User: The target is a bacterial DUF3791 domain-containing protein: MHTPYDFQLEEKPKVLQDTTNFLAYCIESYKFAKQYTGKQVISLFDKYGVLDYIIDCAGALHTTGEQYIIQDIDDYIASSGSKVTCKD

The starting nanobody, numbered sequentially, is: EVQLLESGGGEVQPGGSLRLSCAASGFDLQFRSMSWYRQAPGKQREWVSTINLRGIIKYAESVKGRFTISRDNAKNTLYLQMSSLRAEDTAVYYCATRTFIFEGYILSGPLLYWGQGTLVTVKP

The two are predicted to dock like this:
């Protein structure tokens, strides 16, 4: 019997790899857009759980442009993670 | 350093209740998706419940209506209130969160990080 899992971490290997690739793309896009170092982006994303936000709330981000992704992350961080609804 | 410490397990009669706690350190649990899993003897670990960073809660069908996940952000602690316990709920219960592994600045996962677990025994 397939047991429900809450997230991409328990998904098929292809889905997990696609999720990992998208997270990496978001990190690099944000780093370039802000002219931050990798360390600065990782620290910021860890503080506000940006990667978890992307996994749990950002189903539509795959289909959006880079500037929307960066703006969505900025909006999430500005709300301290509490006010932005999941875009699905 | 991320740490998850489960507690509150013990022996209970069928129909009884227990409240499990998971003390988190090294991160703010309010910014993470937090989960409970369990593993009964001889079985694979199974998902029980998740509360995501927005407070959206999901349960495995086998525990809906009986278990309640919650968190206290001020105490950085996750809870699982279990009621109407059955023999099939006997398991080691684990708290889990996502971790993200970087080799340099290159993302190589998300992975799940697990605590040590706390044993719940529902007597026959």
């Amino acid at each position: 019997m397939h047991t429900p899992y809450d997230f991409q971490l328990e998904e098929k290997p292809k889905v997990l790899q696609d999720t990992t690739n998208f997270l990496a793309y978001c990190i690099e896009s944000y780093k370039f857009a802000k002219q931050y170092t990798g360390k600065q982006v990782i620290s910021l994303f860890d503080k506000y759980g940006v990667l978890d936000y992307i996994i749990d709330c950002a189903g539509a981000l795959h289909t959006t442009g880079e500037q929307y992704i960066i703006q969505d992350i900025d909006d999430y961080i500005a709300s301290s993670g509490s006010k932005v609804t999941c875009k699905d | 350093e991320v740490q998850l410490l489960e507690s509150g397990g013990g022996e209970v009669q069928p129909g009884g209740s227990l409240r499990l706690s998971c003390a988190a350190s090294g991160f703010d649990l309010q910014f993470r998706s937090m989960s409970w899993y369990r593993q009964a003897p001889g079985k694979q670990r199974e998902w029980v419940s998740t509360i995501n960073l927005r407070g959206i809660i999901k349960y495995a069908e086998s525990v809906k209506g009986r278990f309640t996940i919650s968190r206290d952000n001020a105490k950085n602690t996750l809870y699982l209130q279990m009621s109407s316990l059955r023999a099939e709920d006997t398991a080691v219960y684990y708290c889990a969160t996502r971790t993200f592994i970087f080799e340099g600045y290159i993302l190589s996962g998300p992975l799940l990080y697990w605590g040590q677990g706390t044993l719940v025994t529902v007597k026959p």

Expert: Every structure and binding outcome here comes from prediction rather than measurement.

User: With this nanobody as the template, what about histidine in place of Ser33, aspartate in place of Pro110 and tryptophan in place of Leu112?

Expert: Ser33 grazes target Phe7, Asp52 and Asp56, Pro110 meets target Leu16, and Leu112 meets target Phe7. Predicted affinity falls. No reliable binding arrangement emerges to show why.

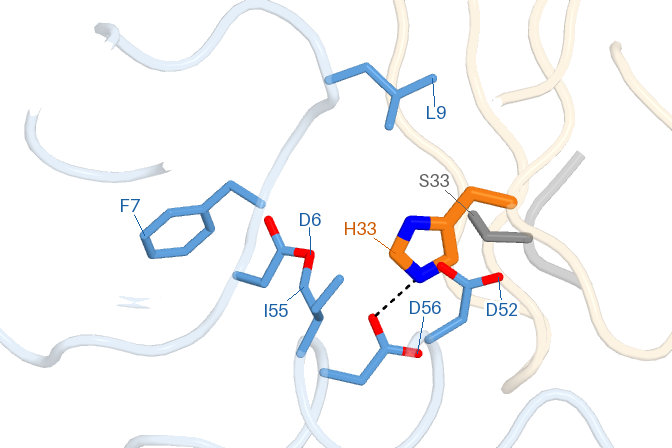
Histidine (orange) in place of Ser33 (gray), with target Phe7, Asp52 and Asp56 (blue). Here and below, any dashes link polar atoms that lie close in one sampled model; the text counts only contacts that most of the models share.

User: And histidine in place of Arg32, tyrosine in place of Arg98 and methionine in place of Phe102?

Expert: Arg32 forms a salt bridge with target Asp46, and Arg98 with target Asp52 and Asp56. Phe102 touches target Ile27 and Ile42. This variant ranks far lower. Its placement is uncertain, but removing two positive charges opposite acidic residues is plausibly costly.

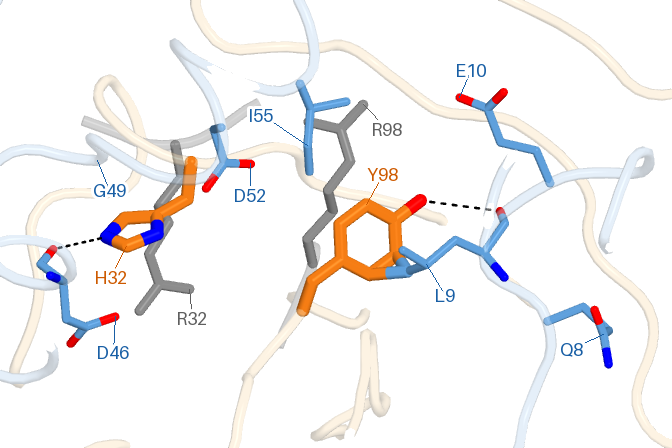
Tyrosine in place of Arg98 and histidine in place of Arg32, with target Asp46 and Asp52.

User: What about arginine in place of Thr50, asparagine in place of Lys58 and alanine in place of Phe100?

Expert: Thr50 grazes target Phe7, Lys58 has no steady partner, and Phe100 lies against target Leu23, Leu51, Asp52 and Ile55. Predicted affinity falls. There is no dependable structure, though alanine may leave that largely hydrophobic patch uncovered.

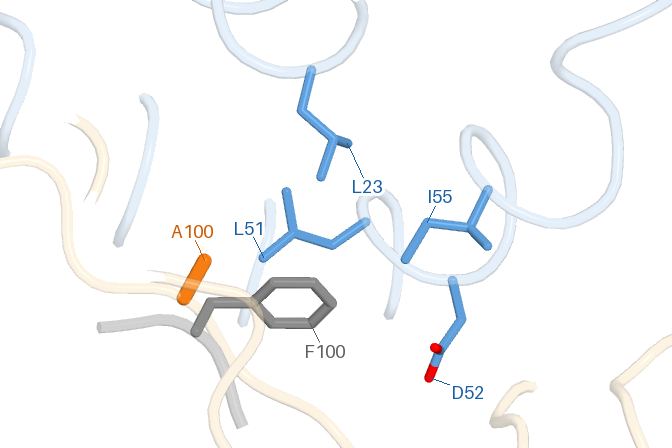
Alanine in place of Phe100, with target Leu23, Leu51 and Ile55.

User: And threonine in place of Ser33, leucine in place of Tyr59 and tyrosine in place of Phe100?

Expert: Ser33 skims the target, Tyr59 makes no lasting contact, and Phe100 covers that patch. Predicted affinity rises, making this the template. Tyr100 keeps the hydrophobic contacts and hydrogen-bonds to target Asp52. Thr33 hydrogen-bonds to target Asp56 and, through its backbone, Asp52. Adding polar partners without sacrificing packing probably helps, though no mutation is isolated.

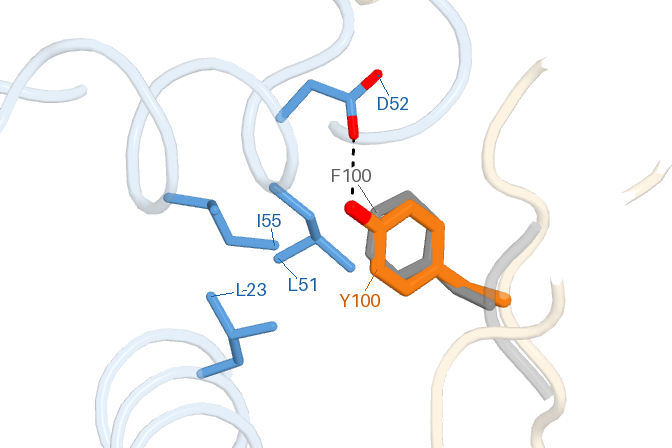
Tyrosine in place of Phe100, with target Leu23, Leu51, Asp52 and Ile55.

User: How about phenylalanine in place of Tyr105, threonine in place of Leu111 and glycine in place of Leu112?

Expert: Tyr105 rests on target Gly38, Lys39 and Ile42, while both leucines brush the target's N-terminal loop. The variant ranks lower. The binder shifts and none of the new residues holds a contact, suggesting a less well seated CDR3.

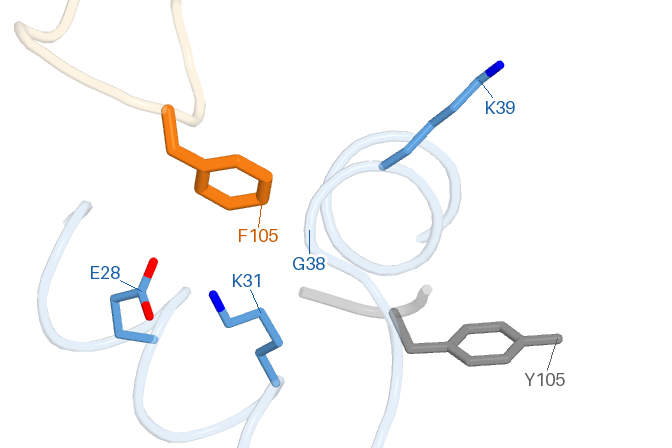
Phenylalanine in place of Tyr105, with target Lys31 and Lys39 and the old binder overlaid on the new pose.

User: And serine in place of Thr33, asparagine in place of Leu53 and phenylalanine in place of Tyr105?

Expert: Thr33 bonds to target Asp52 and Asp56, Leu53 touches target Asp52, Tyr53, Cys57 and Tyr76, and Tyr105 lies by target Lys39. Predicted affinity falls. Phe105 keeps the tyrosine's contacts, but Ser33 loses Asp56, and Asn53 trades its packing for a hydrogen bond to Tyr76. Either loss could matter.

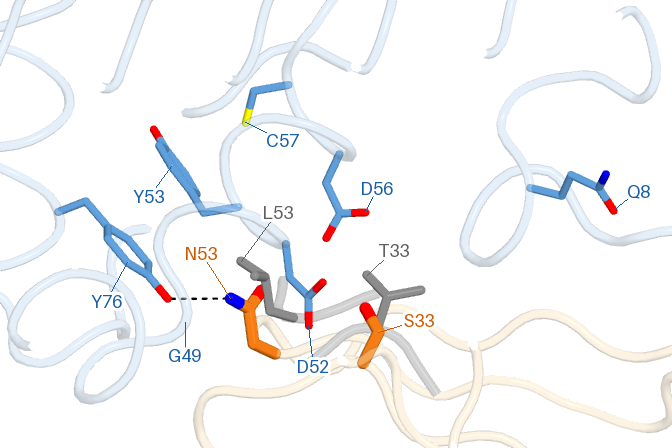
Asparagine in place of Leu53 and serine in place of Thr33, with target Asp52, Asp56 and Tyr76.

User: What about aspartate in place of both Gly104 and Tyr105, with valine in place of Leu111?

Expert: Gly104 has no steady partner, Tyr105 meets target Gly38, Lys39 and Ile42, and Leu111 grazes target Pro4 and Tyr5. Predicted affinity is about unchanged, so the template stays. Asp105 forms a salt bridge with target Lys31 and Val111 touches target His2, perhaps offsetting any cost.

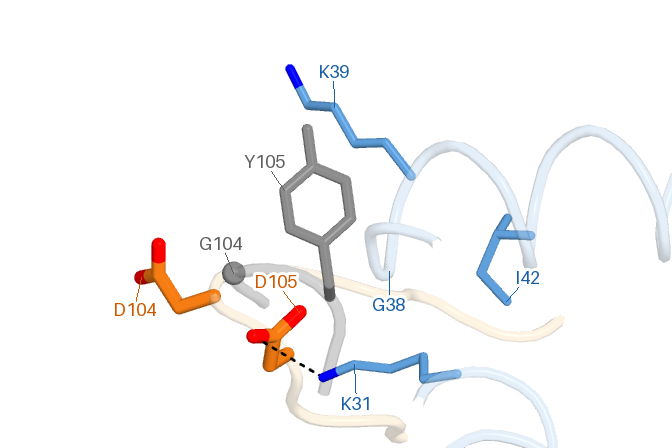
Aspartate in place of Gly104 and Tyr105, with target Lys31 and Lys39.

User: And glycine in place of Tyr105 alone?

Expert: That removes the CDR3 ring lying on target Gly38, Lys39 and Ile42. The variant ranks higher and becomes the template. Gly105 holds no contact, while binder Arg54 moves onto target Val84 and Cys86, and binder Arg98 packs against target Asp52. A more flexible loop may let the binder settle better.

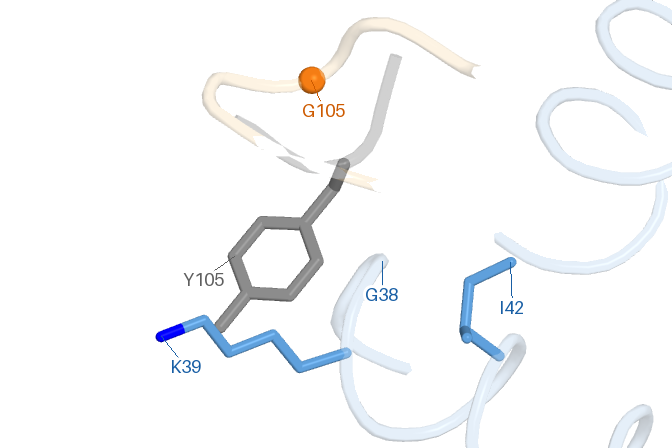
Glycine in place of Tyr105, with target Gly38, Lys39 and Ile42.

User: How about glutamine in place of Leu53, lysine in place of Tyr100 and phenylalanine in place of Leu111?

Expert: Leu53 touches target Asp52 and Tyr53, Tyr100 covers the hydrophobic patch, and Leu111 meets target His2 and Thr3. Predicted affinity falls sharply. The binder moves, Gln53 hydrogen-bonds to target Tyr76, and Lys100 and Phe111 make only glancing contact. Losing the ring at 100 is a likely contributor.

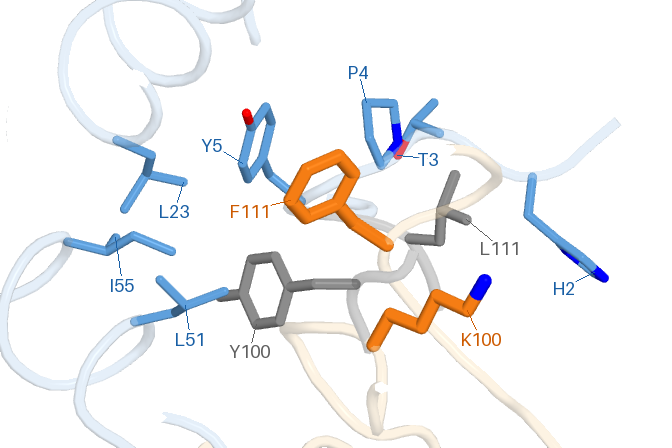
Phenylalanine in place of Leu111 and lysine in place of Tyr100, with target His2, Leu23 and Ile55.

User: And tyrosine in place of Arg32?

Expert: This CDR1 arginine pairs with target Asp46. The variant ranks far lower. Tyr32 hydrogen-bonds to that aspartate's backbone and touches target Gly49, while binder Thr33 loses its bond to target Asp56. Neutral contacts apparently cannot replace the salt bridge.

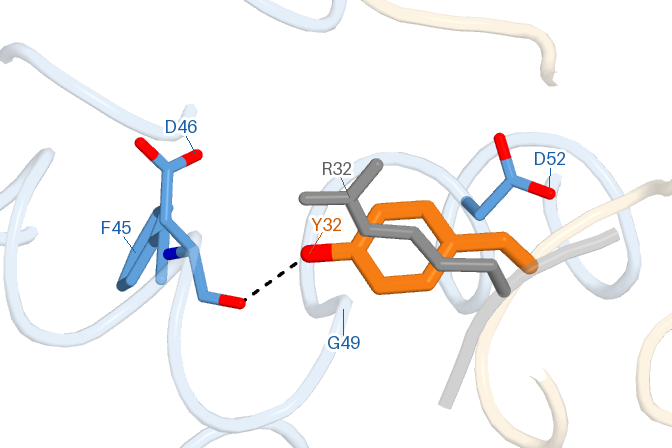
Tyrosine in place of Arg32, with target Asp46 and Gly49.

User: What about valine in place of Leu107, alanine in place of Gly109 and phenylalanine in place of Leu111?

Expert: Leu107 lies along target Thr20, Leu23, Ala24 and Ile27, Gly109's backbone bonds to Thr20, and Leu111 touches target His2 and Thr3. Predicted affinity falls. Ala109 reaches target Leu16 and Phe111 reaches target Tyr5 and Phe7, but both Thr20 contacts vanish, possibly loosening the hold on that helix.

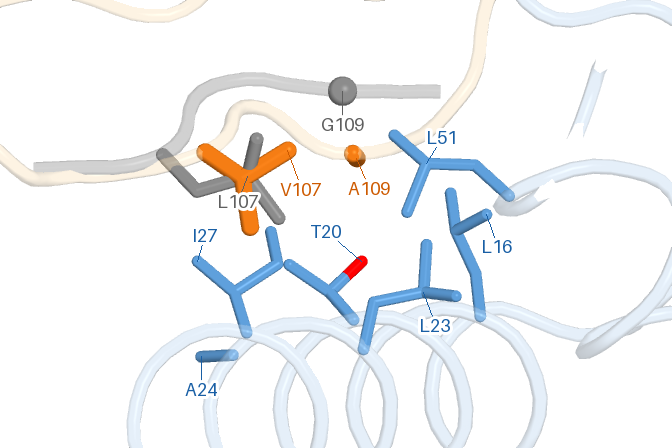
Valine in place of Leu107 and alanine in place of Gly109, with target Leu16, Thr20 and Leu23.

User: And asparagine in place of Phe31, glutamate in place of Leu53 and phenylalanine in place of Tyr100?

Expert: Phe31 rests on target Tyr48 and Ser80, while Leu53 and Tyr100 both engage target Asp52. This variant ranks far lower. In a shifted complex, Asn31 bonds to target Lys47's backbone, Phe100 lacks the tyrosine's hydrogen bond, and Glu53 sits near target Asp52 and Asp56. Charge repulsion probably contributes.

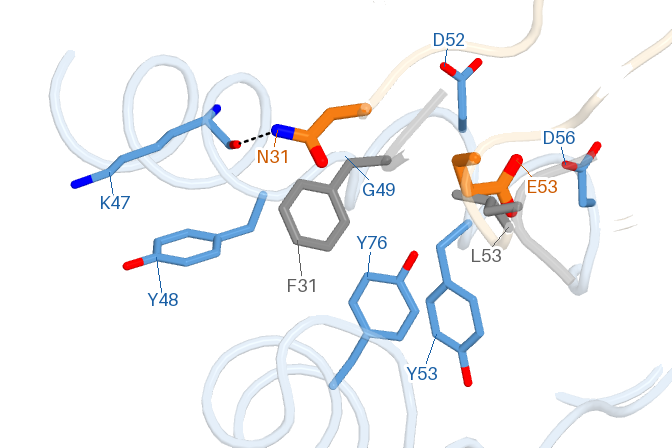
Glutamate in place of Leu53 and asparagine in place of Phe31, with target Tyr48, Asp52 and Asp56.

User: How about glycine in place of Arg54, aspartate in place of Gly104 and isoleucine in place of Pro110?

Expert: Arg54 touches target Val84 and Cys86, and Gly104 lacks a steady partner. Pro110 meets target Ile55 and Tyr5, sharing a backbone hydrogen bond with the latter. Predicted affinity rises, and all three mutations enter the template. The binder repositions, with Ile110 against target Leu9 and Leu16 and binder Ile56 against target Cys86, while Gly54 and Asp104 make little or no contact. The new hydrophobic packing may explain the gain, but the mutations' effects cannot be separated.

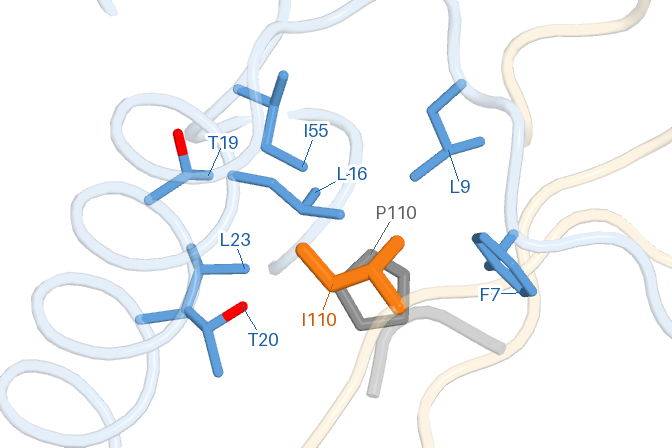
Isoleucine in place of Pro110, with target Leu9 and Leu16.

User: And lysine in place of Arg98, phenylalanine in place of Tyr100 and leucine in place of Ile106?

Expert: Arg98 bridges target Asp52 and Asp56, Tyr100 bonds to Asp52, and Ile106 has no lasting contact. The variant ranks lower. Lys98 pairs only with Asp52, Phe100 packs without the hydrogen bond, and Leu106 grazes target Glu28. The thinner polar network is a likely cause.

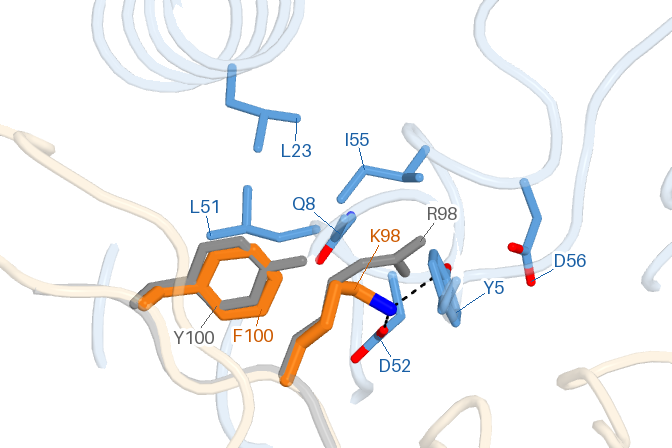
Phenylalanine in place of Tyr100 and lysine in place of Arg98, with target Asp52 and Asp56.

User: What about tryptophan in place of Phe31, histidine in place of Arg98 and lysine in place of Tyr113?

Expert: Phe31 touches target Tyr48, Ser80 and Gly81, Arg98 holds both aspartates, and Tyr113 meets target His2. Predicted affinity falls. The binder shifts, with Trp31 keeping the same partners, Lys113 losing contact and His98 lying on target Phe7 and Leu9. The missing salt bridges probably matter.

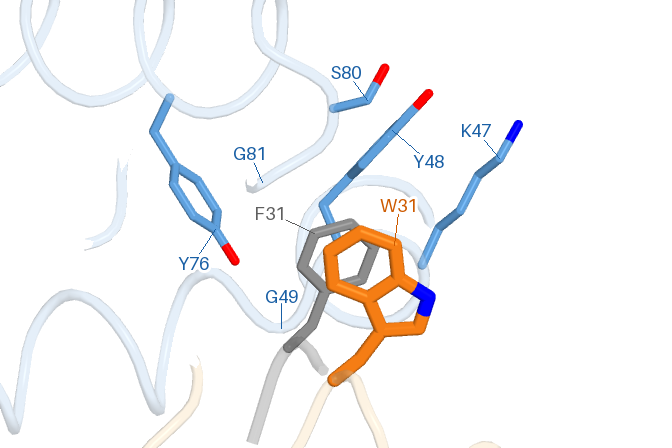
Tryptophan in place of Phe31, with target Tyr48, Ser80 and Gly81.

User: And leucine in place of Tyr113?

Expert: Tyr113, at the end of CDR3, leans on target His2. Predicted affinity holds roughly level, and the template stays. Leu113 keeps that contact, so the ring seems dispensable.

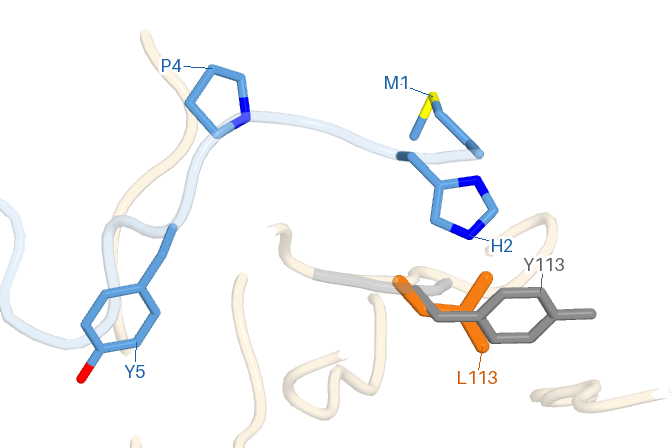
Leucine in place of Tyr113, with target His2.

User: How about histidine in place of Leu53, tyrosine in place of Arg98 and arginine in place of Tyr113?

Expert: Leu53 touches target Asp52 and Tyr53, Arg98 bridges the aspartates, and Tyr113 meets target His2. This variant ranks lower. The binder moves and His53 hydrogen-bonds to target Asp56, but Tyr98 keeps only target Ile55 and Arg113 has no steady partner. Lost charge pairing is again a plausible reason.

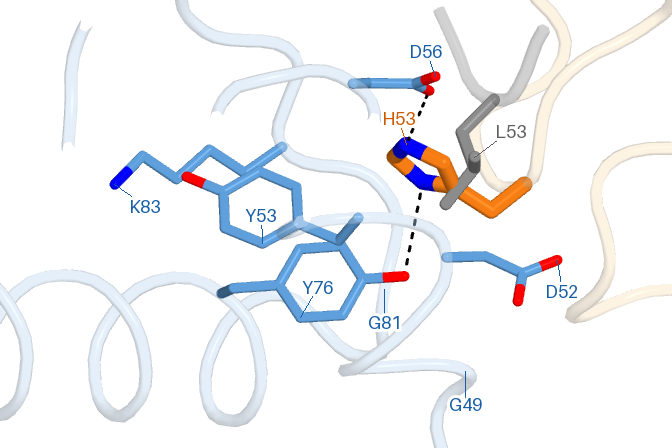
Histidine in place of Leu53, with target Tyr53, Asp56 and Tyr76.

User: And phenylalanine in place of Leu53?

Expert: This CDR2 leucine sits against target Asp52 and Tyr53. Predicted affinity falls. Phe53 keeps both and adds target Asp56, Cys57, Tyr76 and Val84, while binder Ile56 loses target Cys86. The contacts do not clearly explain the drop.

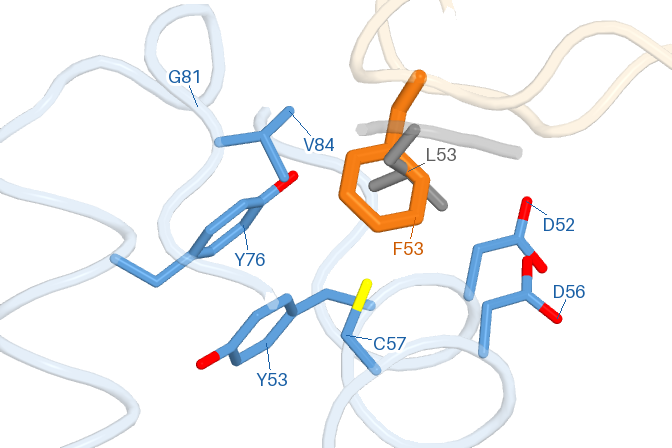
Phenylalanine in place of Leu53, with target Asp52, Tyr53 and Tyr76.

User: Which design is best overall?

Expert: The current template, which ranks far higher than the start and has a confidently predicted interface: EVQLLESGGGEVQPGGSLRLSCAASGFDLQFRTMSWYRQAPGKQREWVSTINLGGIIKLAESVKGRFTISRDNAKNTLYLQMSSLRAEDTAVYYCATRTYIFEDGILSGILLYWGQGTLVTVKP

It carries Thr33, Gly54, Leu59, Tyr100, Asp104, Gly105 and Ile110.

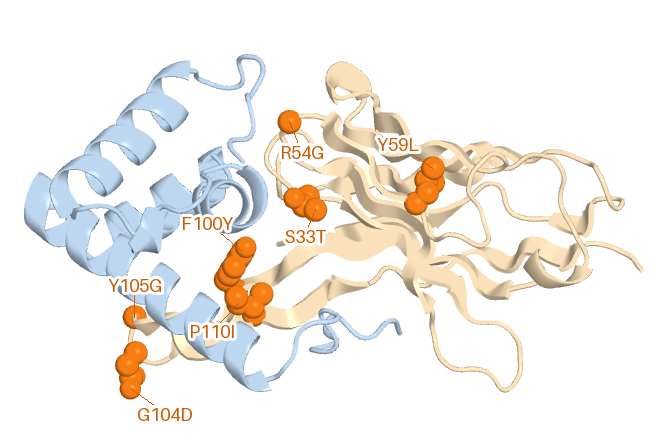
The final complex, with the target pale blue, the binder pale orange and the mutated side chains as orange spheres.

User: What does this target want from a binder?

Expert: The predictions favor positive charges and hydrogen-bond donors facing its acidic residues: binder Arg32 for target Asp46, and binder Arg98 and Thr33 for target Asp52 and Asp56. Tyrosine suits binder position 100, covering target Leu23, Leu51 and Ile55 while bonding to Asp52.

Around that core, they favor hydrophobic side chains: binder Phe31 on target Tyr48, Leu53 on target Tyr53, Phe102 and Leu107 around target Ile27, and Ile110 on target Leu9 and Leu16. Glycine is preferred to tyrosine at binder position 105, while 113 accepts leucine or tyrosine.

Single mutations argue against tyrosine at binder position 32 and phenylalanine at 53, despite the latter's extra contacts. Less directly, combined mutations argue against replacing Arg98, removing the ring at 100, or putting a polar or acidic residue at 53.